# Tuning a helical minibinder against a DUF547 protein

The target is a DUF547 domain-containing protein from unclassified Candidatus Eisenbacteria, possibly a single domain of it.

Target sequence: MLALAAPARATAPAFNAAALDTVLARHLRDGQVDYGALARDRAALDRFLASTERARPDDWPRAEQIAFWVNAYNARVLEGVIEHPGIGSVLEVGRIAGVPTLAFFRSKRLTAGRRLSLNDIEHGILRARFADPHLHFVLNCASASCPVLPARALTGAALENELEDATRRFLSDSTRNRIDPARQLDLSMIFKWYGEDFQKSVGSVQAFIERNWPGHERFAPDLPTRYLPYDWTLNGRW

Starting minibinder: MKIPSWEKDIMKKNIPMLLKKIAELKKKIKEIRENGGDGSKEEIKKLIKILRKLEKVLFEELKEIEESE

Structure prediction before any mutation:
């Protein structure tokens, strides 16, 4: 009697983000990255990035997929900055005859077996597939006005708590927002640029802020809203 | 796919700079061709290469803005 073995089902690989934790522990301080030190001490970053290239997350639980893609995004941003020593902003990357381009966000790297840019990961995967506006607050684009880089690599197990905590920290950060629940919303440009995401999620940007506000204040309805200038200078130093 | 609005804002600032640099390069290439020195063929080749890169960026950004509106 011949028994044909059924093909073995691939088990979800255990994704280990410890190398990224090492990068963050060594080079992230008070929301600022020491890019000079990271450039001289990049082995852990390179090990983490190599592991993301081999990973196949499509069959993993939702929270594990999200954590993977957020970590991959943030690690590729760190890599992109240190590959251009001395830049004052990621908008300087890929200038052609002195004219700025969007090359930093559009250059492709191998991630999970695919040639993906930062834009592909953020917009094509994270926003399109998972559609959670809290994700904006754990993605770091290396700008001074961007949400602070998470102090630890995300895990699927801690994802929900870390998204909530990052959102609360962002909302209460007076360098990124000035929120007066009785009078006025002076908001990060992130709320303007991605207003559709917040509207689809809970109806409005103000509703999102109210639900995630760390205090107990009541918000007046339909507060006047302004958007603060966005500072594209680097979120760290050389 | 639709570009995020921050990219559209940056593209709209960059497009005048692209147009200006393209025009400057075309004028410089014309002037070098009219003056016809022996080294001008290599300089023109380098400038055309830069010009083609800028024109490609301009075309792609205009297309993306059009598709997002």

The binder has 69 residues, and every residue numbered higher than that here belongs to the target. The site includes a largely hydrophobic loop running from I96 to L102, the aromatic residues F105, W193, Y194 and W232, and the positively charged R106.

The binder's first helix sets W6 among the aromatics and continues along the loop. Its second helix meets I96 and V99, and each helix offers R106 a glutamate.

All structures and binding outcomes here come from computation rather than experiment. Each mutant is made from, and compared with, the best design so far, called the incumbent.

## M17R + E61N

M17, on the first helix, rests against the target's P100, while E61, on the second, has no lasting target contact. Replacing them with arginine and asparagine is predicted to be harmful.

R17 hydrogen-bonds to the G98 backbone and touches V99, but N14 stops packing against P100 and K21 leaves V99. This reshuffling may cost more than it gains, although the lost charge at position 61 could also matter.

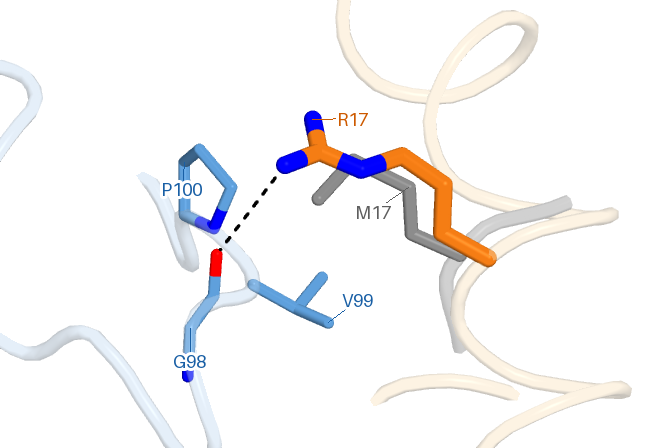
M17R beside the target's G98, V99 and P100, with the old side chain in gray, the new one in orange and target residues in blue. Here and below, any dashes link polar atoms that lie close in one sampled model; only those that persist from model to model count as bonds in the text.

## I10F + E64D

I10 lies against L91 and L102, and E64 forms a salt bridge with R106. With an aromatic ring at position 10 and a shorter acid at 64, computed binding goes up, and this mutant becomes the incumbent.

F10 spans P100, T101 and L102, while D64 keeps the bridge. W6 now reaches L91, M1 meets N119, and K2 pairs with E196. The ring's broader coverage of the loop is a plausible cause, though neither mutation is tested alone.

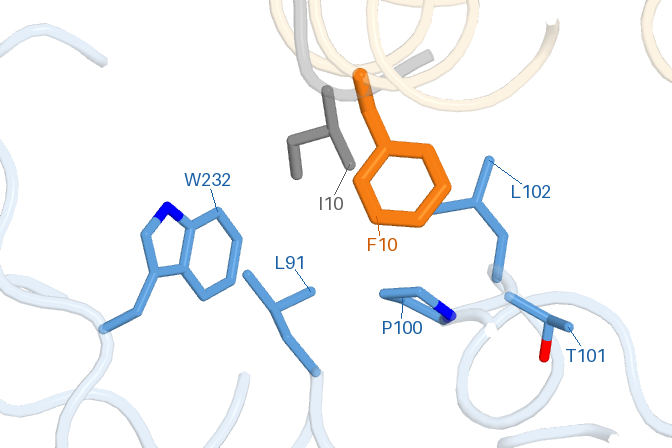
I10F among the target's L91, P100, T101, L102 and W232.

## K53W + D64N

On the second helix, K53 leans on I96 and D64 pairs with R106. Putting in tryptophan and asparagine is predicted to be very damaging.

W53 still meets I96, but neutral N64 only grazes R106, and W6 loses L91. Asparagine is close to aspartate in size, so the missing charge is a natural suspect. The bulk of W53 may also contribute.

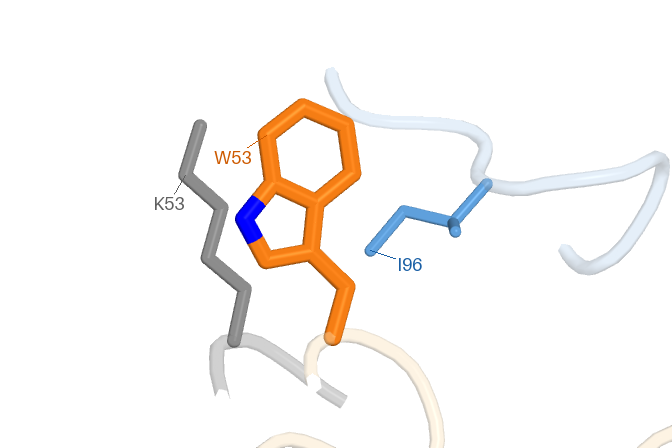
K53W next to the target's I96.

## E7N + L18E

E7 touches L102, forms a salt bridge with R106 and hydrogen-bonds to N119, while L18 sits against V99. The two mutations, which remove one acid and add another, are predicted to be tolerated, and the incumbent stays.

N7 keeps L102 and N119, and the binder's E60 picks up a bridge to R106, perhaps compensating for the one lost. E18 makes little contact. N14 loses its hydrogen bond to P100 and L54 leaves V99, with no evident net cost.

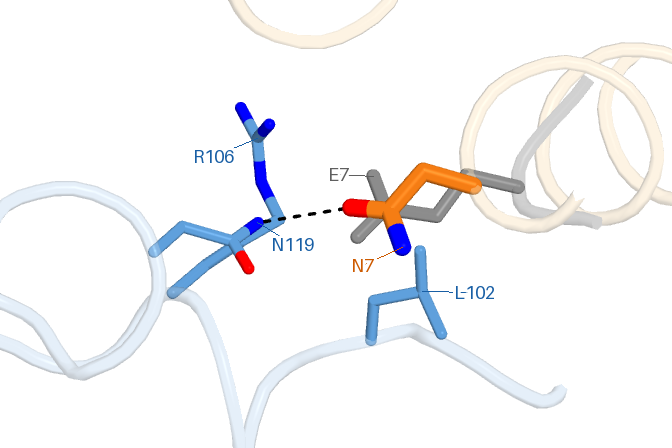
E7N with the target's L102, R106 and N119.

## M11L + I50M

M11 contacts L102, whereas I50 only skims I96 and A97. When they become leucine and methionine, computed binding goes down.

L11 still touches L102 and M50 settles against A97, but E7 loses its salt bridge and L54 loses V99. The previous mutant tolerates both losses, so the contacts do not fully explain this result.

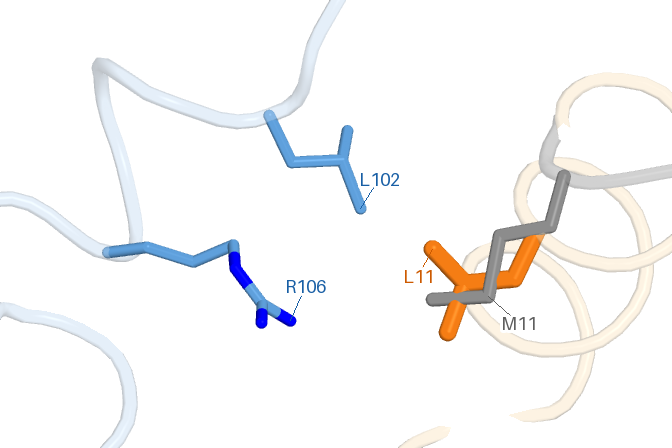
M11L near the target's L102 and R106.

## E7T + L54I

E7 engages L102, R106 and N119, and L54 lies across I96 and V99. Both receive side chains that branch next to the backbone, a combination predicted to be strongly harmful.

T7 retains only a faint contact with L102, and I54 holds I96 without V99. Since position 7 has already accepted asparagine, the altered shape at 54 may be the problem, though threonine is also a poor helix former.

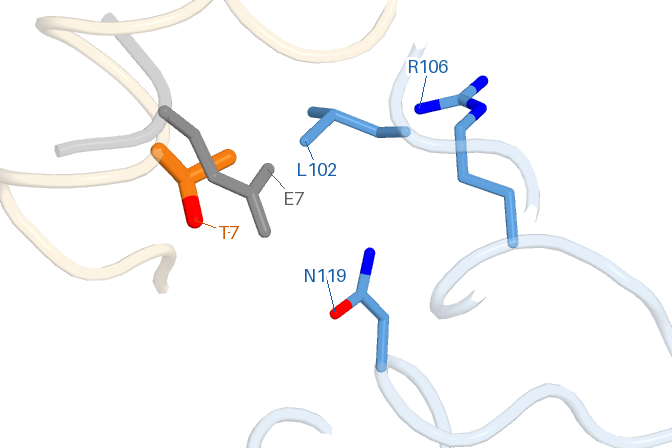
E7T alongside the target's L102, R106 and N119.

## N14T + L54E

N14 hydrogen-bonds to the backbone of P100, and L54 covers I96 and V99. With threonine and glutamate in their places, computed binding drops sharply.

T14 touches P100 without the hydrogen bond, E54 reaches only I96, and K21 comes away from A97 and V99. Placing a charge against hydrophobic side chains is probably costly, because the acid must shed water without gaining a polar partner.

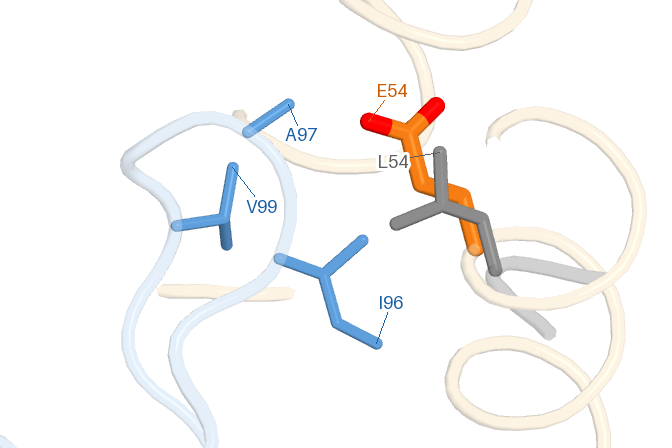
L54E by the target's I96, A97 and V99.

## M1L + P4K

In the binder's N-terminal loop, M1 touches N119, D120 and H123, while P4 nestles against H123 and Y194. Leucine and lysine here are predicted to be harmless, but bring no gain and are not kept.

L1 moves to A128, K4 keeps only H123, and K2 loses its bridge to E196. This end of the binder seems able to settle in several comparable arrangements.

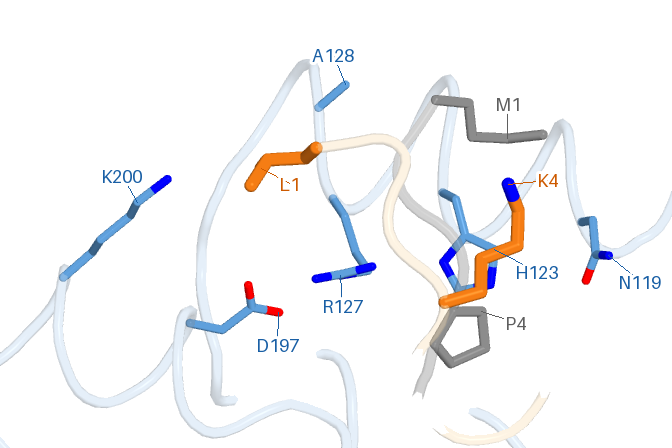
M1L + P4K, with the old binder overlaid on the new pose, near the target's N119, H123, R127, A128, D197 and K200.

## K21F + L54V

K21 lies along A97 and V99, and L54 meets the same loop at I96 and V99. A ring at 21 with a smaller side chain at 54 is predicted to be highly damaging.

F21 shifts to I96 and A97, and V54 touches only I96, so neither holds V99. K53 also loses I96, M17 loses P100, and E7's salt bridge breaks. Both replacements are hydrophobic, which suggests that this loop is sensitive to shape as well.

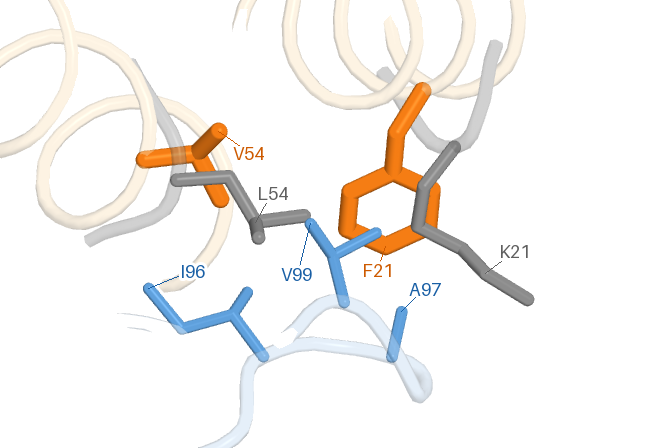
K21F + L54V around the target's I96, A97 and V99.

## E7I + I50V

Isoleucine replaces E7, the partner of L102, R106 and N119, and valine replaces I50, at the fringe of I96 and A97. Computed binding holds about steady, leaving the incumbent in place.

I7 keeps L102 but neither polar contact, and V50 remains peripheral. E7's charge thus appears dispensable. Isoleucine also branches as threonine does, adding to the suspicion that L54I drives the loss in E7T + L54I.

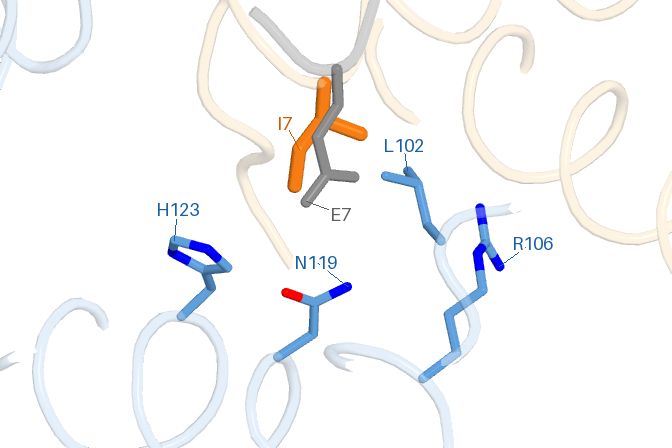
E7I with the target's L102, R106, N119 and H123.

## I3N + K21R

I3 just brushes R106, while K21 contacts A97 and V99. Changing them to asparagine and arginine is predicted to be tolerated, without displacing the incumbent.

N3 stays marginal. R21 preserves lysine's contacts and adds a hydrogen bond to the A97 backbone, as a few contacts shift near the binder's N-terminus. Arginine probably fits because it shares lysine's long, flexible stem.

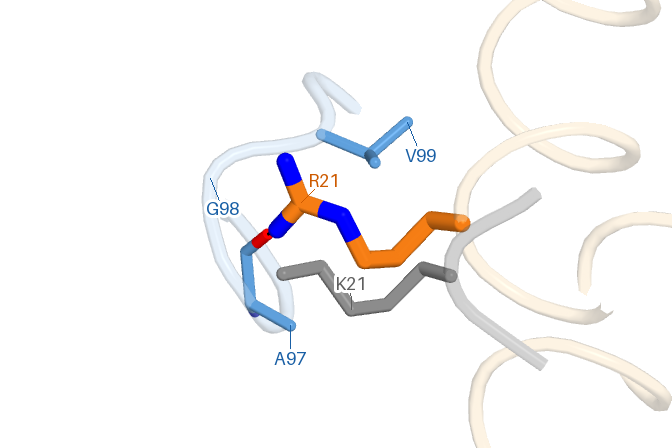
K21R beside the target's A97, G98 and V99.

## M1S + I65L

M1 lies against N119, D120 and H123, and I65 makes no consistent contact with the target. Serine and leucine leave computed binding essentially unchanged, and neither is carried forward.

Neither new residue holds on to the target, so the contacts of the terminal methionine seem to contribute little.

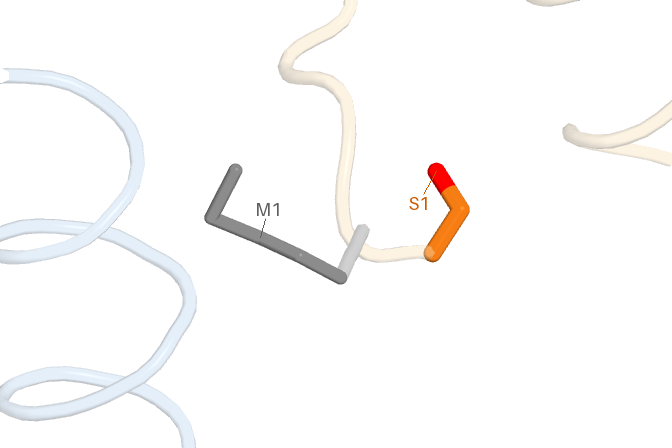
M1S, with the old binder overlaid on the new pose and no target residue near enough to draw.

## S5N + E7M

S5 sits at the edge of W193, and E7 contacts L102, R106 and N119. The switch to asparagine and methionine is predicted to be harmless, and the incumbent remains.

N5 only skims K192 and W193. M7 lies against L102, F105 and N119, plausibly trading polar interactions for packing of similar value.

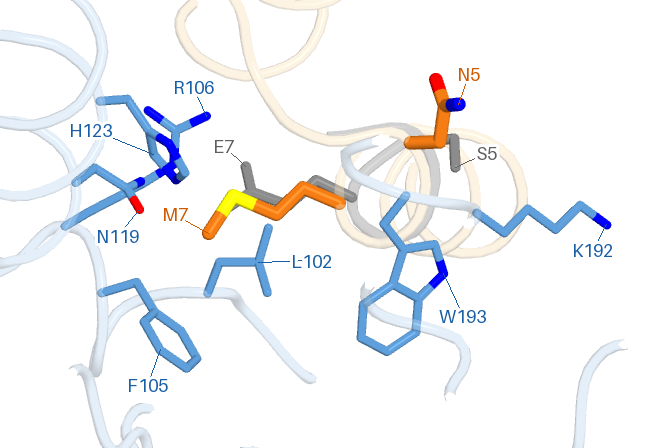
S5N + E7M among the target's L102, F105, R106, N119, H123, K192 and W193.

## P4L + F10V

P4 touches H123 and Y194, and F10 covers P100, T101 and L102. Substituting leucine and valine is predicted to be damaging.

L4 keeps only H123 and V10 only L102. New hydrogen bonds, from W6 to Y194 and from D9 to W193, do not make up the difference. Position 4 has already given up Y194 without a net penalty in M1L + P4K, so losing the ring at 10 is the likelier cause.

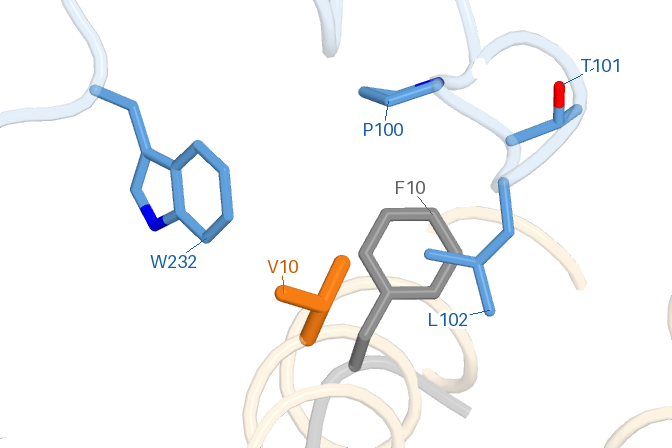
F10V near the target's P100, T101, L102 and W232.

## E7N + V57R

E7, which meets L102, R106 and N119, again becomes asparagine, while V57, which rests on T101, becomes arginine. Computed binding falls steeply.

N7 keeps L102 and N119, just as in the tolerated E7N + L18E. R57, however, brings a positive charge close to the target's R106. That repulsion, together with the lost T101 contact, is the probable explanation.

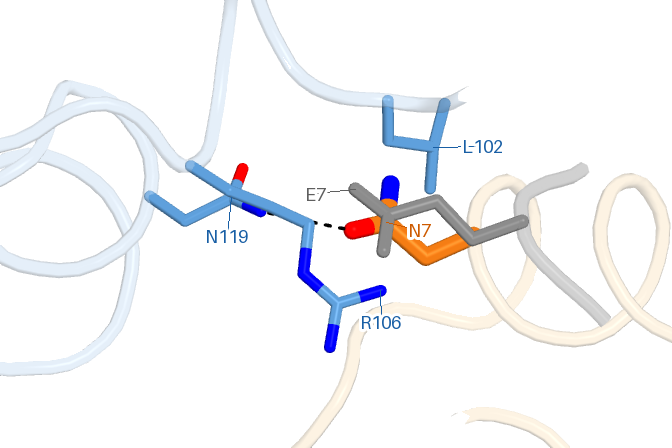
E7N beside the target's L102, R106 and N119.

## S5K + M17R

S5 has only a glancing contact with W193, and M17 rests on P100. Making both positively charged is predicted to be advantageous, and this mutant takes over as the incumbent.

K5 lies against W193, while R17 hardly touches V99 and P100. Lysine's long chain suits an aromatic face, making it the more apparent source of the gain. M17R also appears in the harmful M17R + E61N, but its own effect is never isolated.

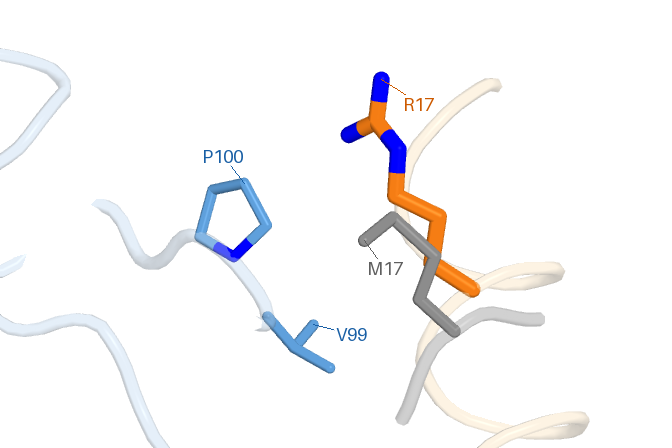
M17R near the target's V99 and P100.

## E7M + V57D

Methionine replaces E7 at L102, R106 and N119, and aspartate replaces V57 at T101. The pair is predicted to be severely harmful.

M7 makes the same contacts as in the tolerated S5N + E7M, which points toward D57. It leaves T101 and only brushes G94, I96 and R106, while K5 loses W193 and W6 loses L91 and L102. With either charge faring badly, position 57 appears to need a compact nonpolar side chain.

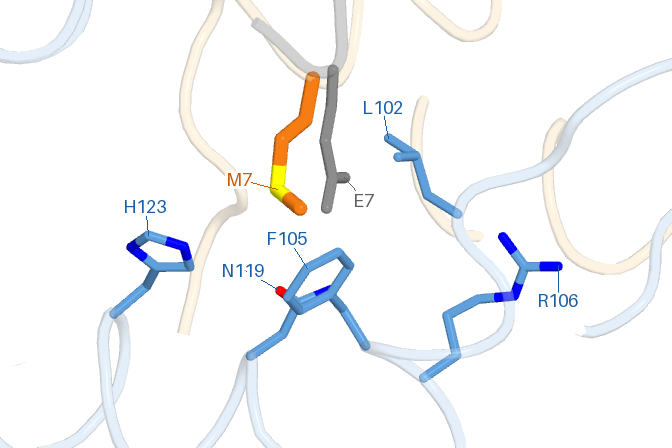
E7M among the target's L102, F105, R106, N119 and H123.

## L18I + K21D

L18 and K21 both touch V99, and K21 also reaches A97. With isoleucine and aspartate there, computed binding goes down by a large margin.

Both new side chains scarcely reach V99. A weakened contact at 18 is tolerated in E7N + L18E, so the likelier trouble is D21, whose short, acidic side chain lacks lysine's hydrocarbon stem.

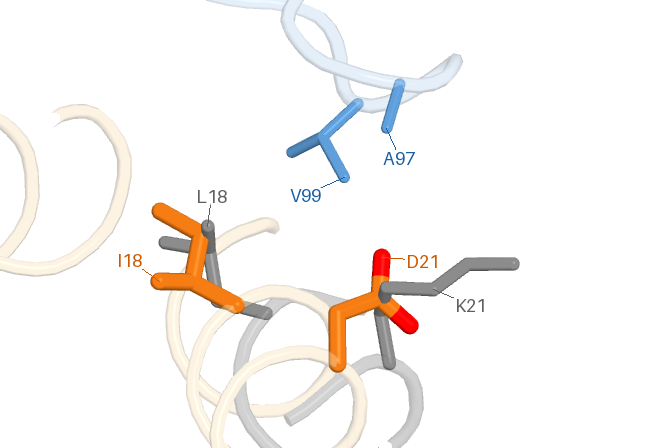
L18I + K21D beside the target's A97 and V99.

## The final design

The best design overall carries S5K + I10F + M17R + E64D. Its predicted binding is far better than that of the starting design, and its interface is modelled with confidence.

Final sequence: MKIPKWEKDFMKKNIPRLLKKIAELKKKIKEIRENGGDGSKEEIKKLIKILRKLEKVLFEELKDIEESE

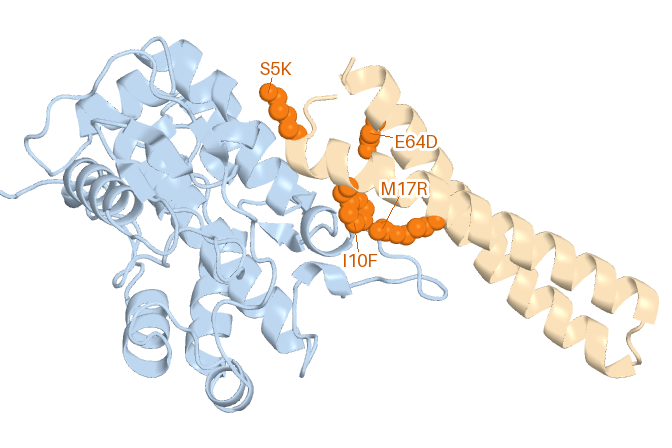
The whole final complex, with the target in pale blue, the binder in pale orange and the side chains that differ from the start as orange spheres.

## What this target wants from a binder

Because the mutations come in pairs, preferences at single positions are inferences. On the binder's first helix, the predictions favor an aromatic ring at 10 over P100, T101 and L102, lysine at 5 against W193, and a long lysine or arginine at 21 along A97 and V99. W6 sits among L91, L102, F105, W193 and W232 and looks like an anchor, though it is never varied.

On the second helix, they favor leucine at 54 across I96 and V99, a compact nonpolar residue such as valine at 57 against T101, and an acid at 64 facing R106.

Positions 1, 3 and 4 appear more forgiving, and position 7 accepts asparagine, isoleucine or methionine, all of which keep contact with L102. The changes to avoid are those that accompany predicted losses: a charge at 57, a short acid at 21, a smaller side chain at 10, a neutralized 64, and any of the replacements tried for L54, even isoleucine.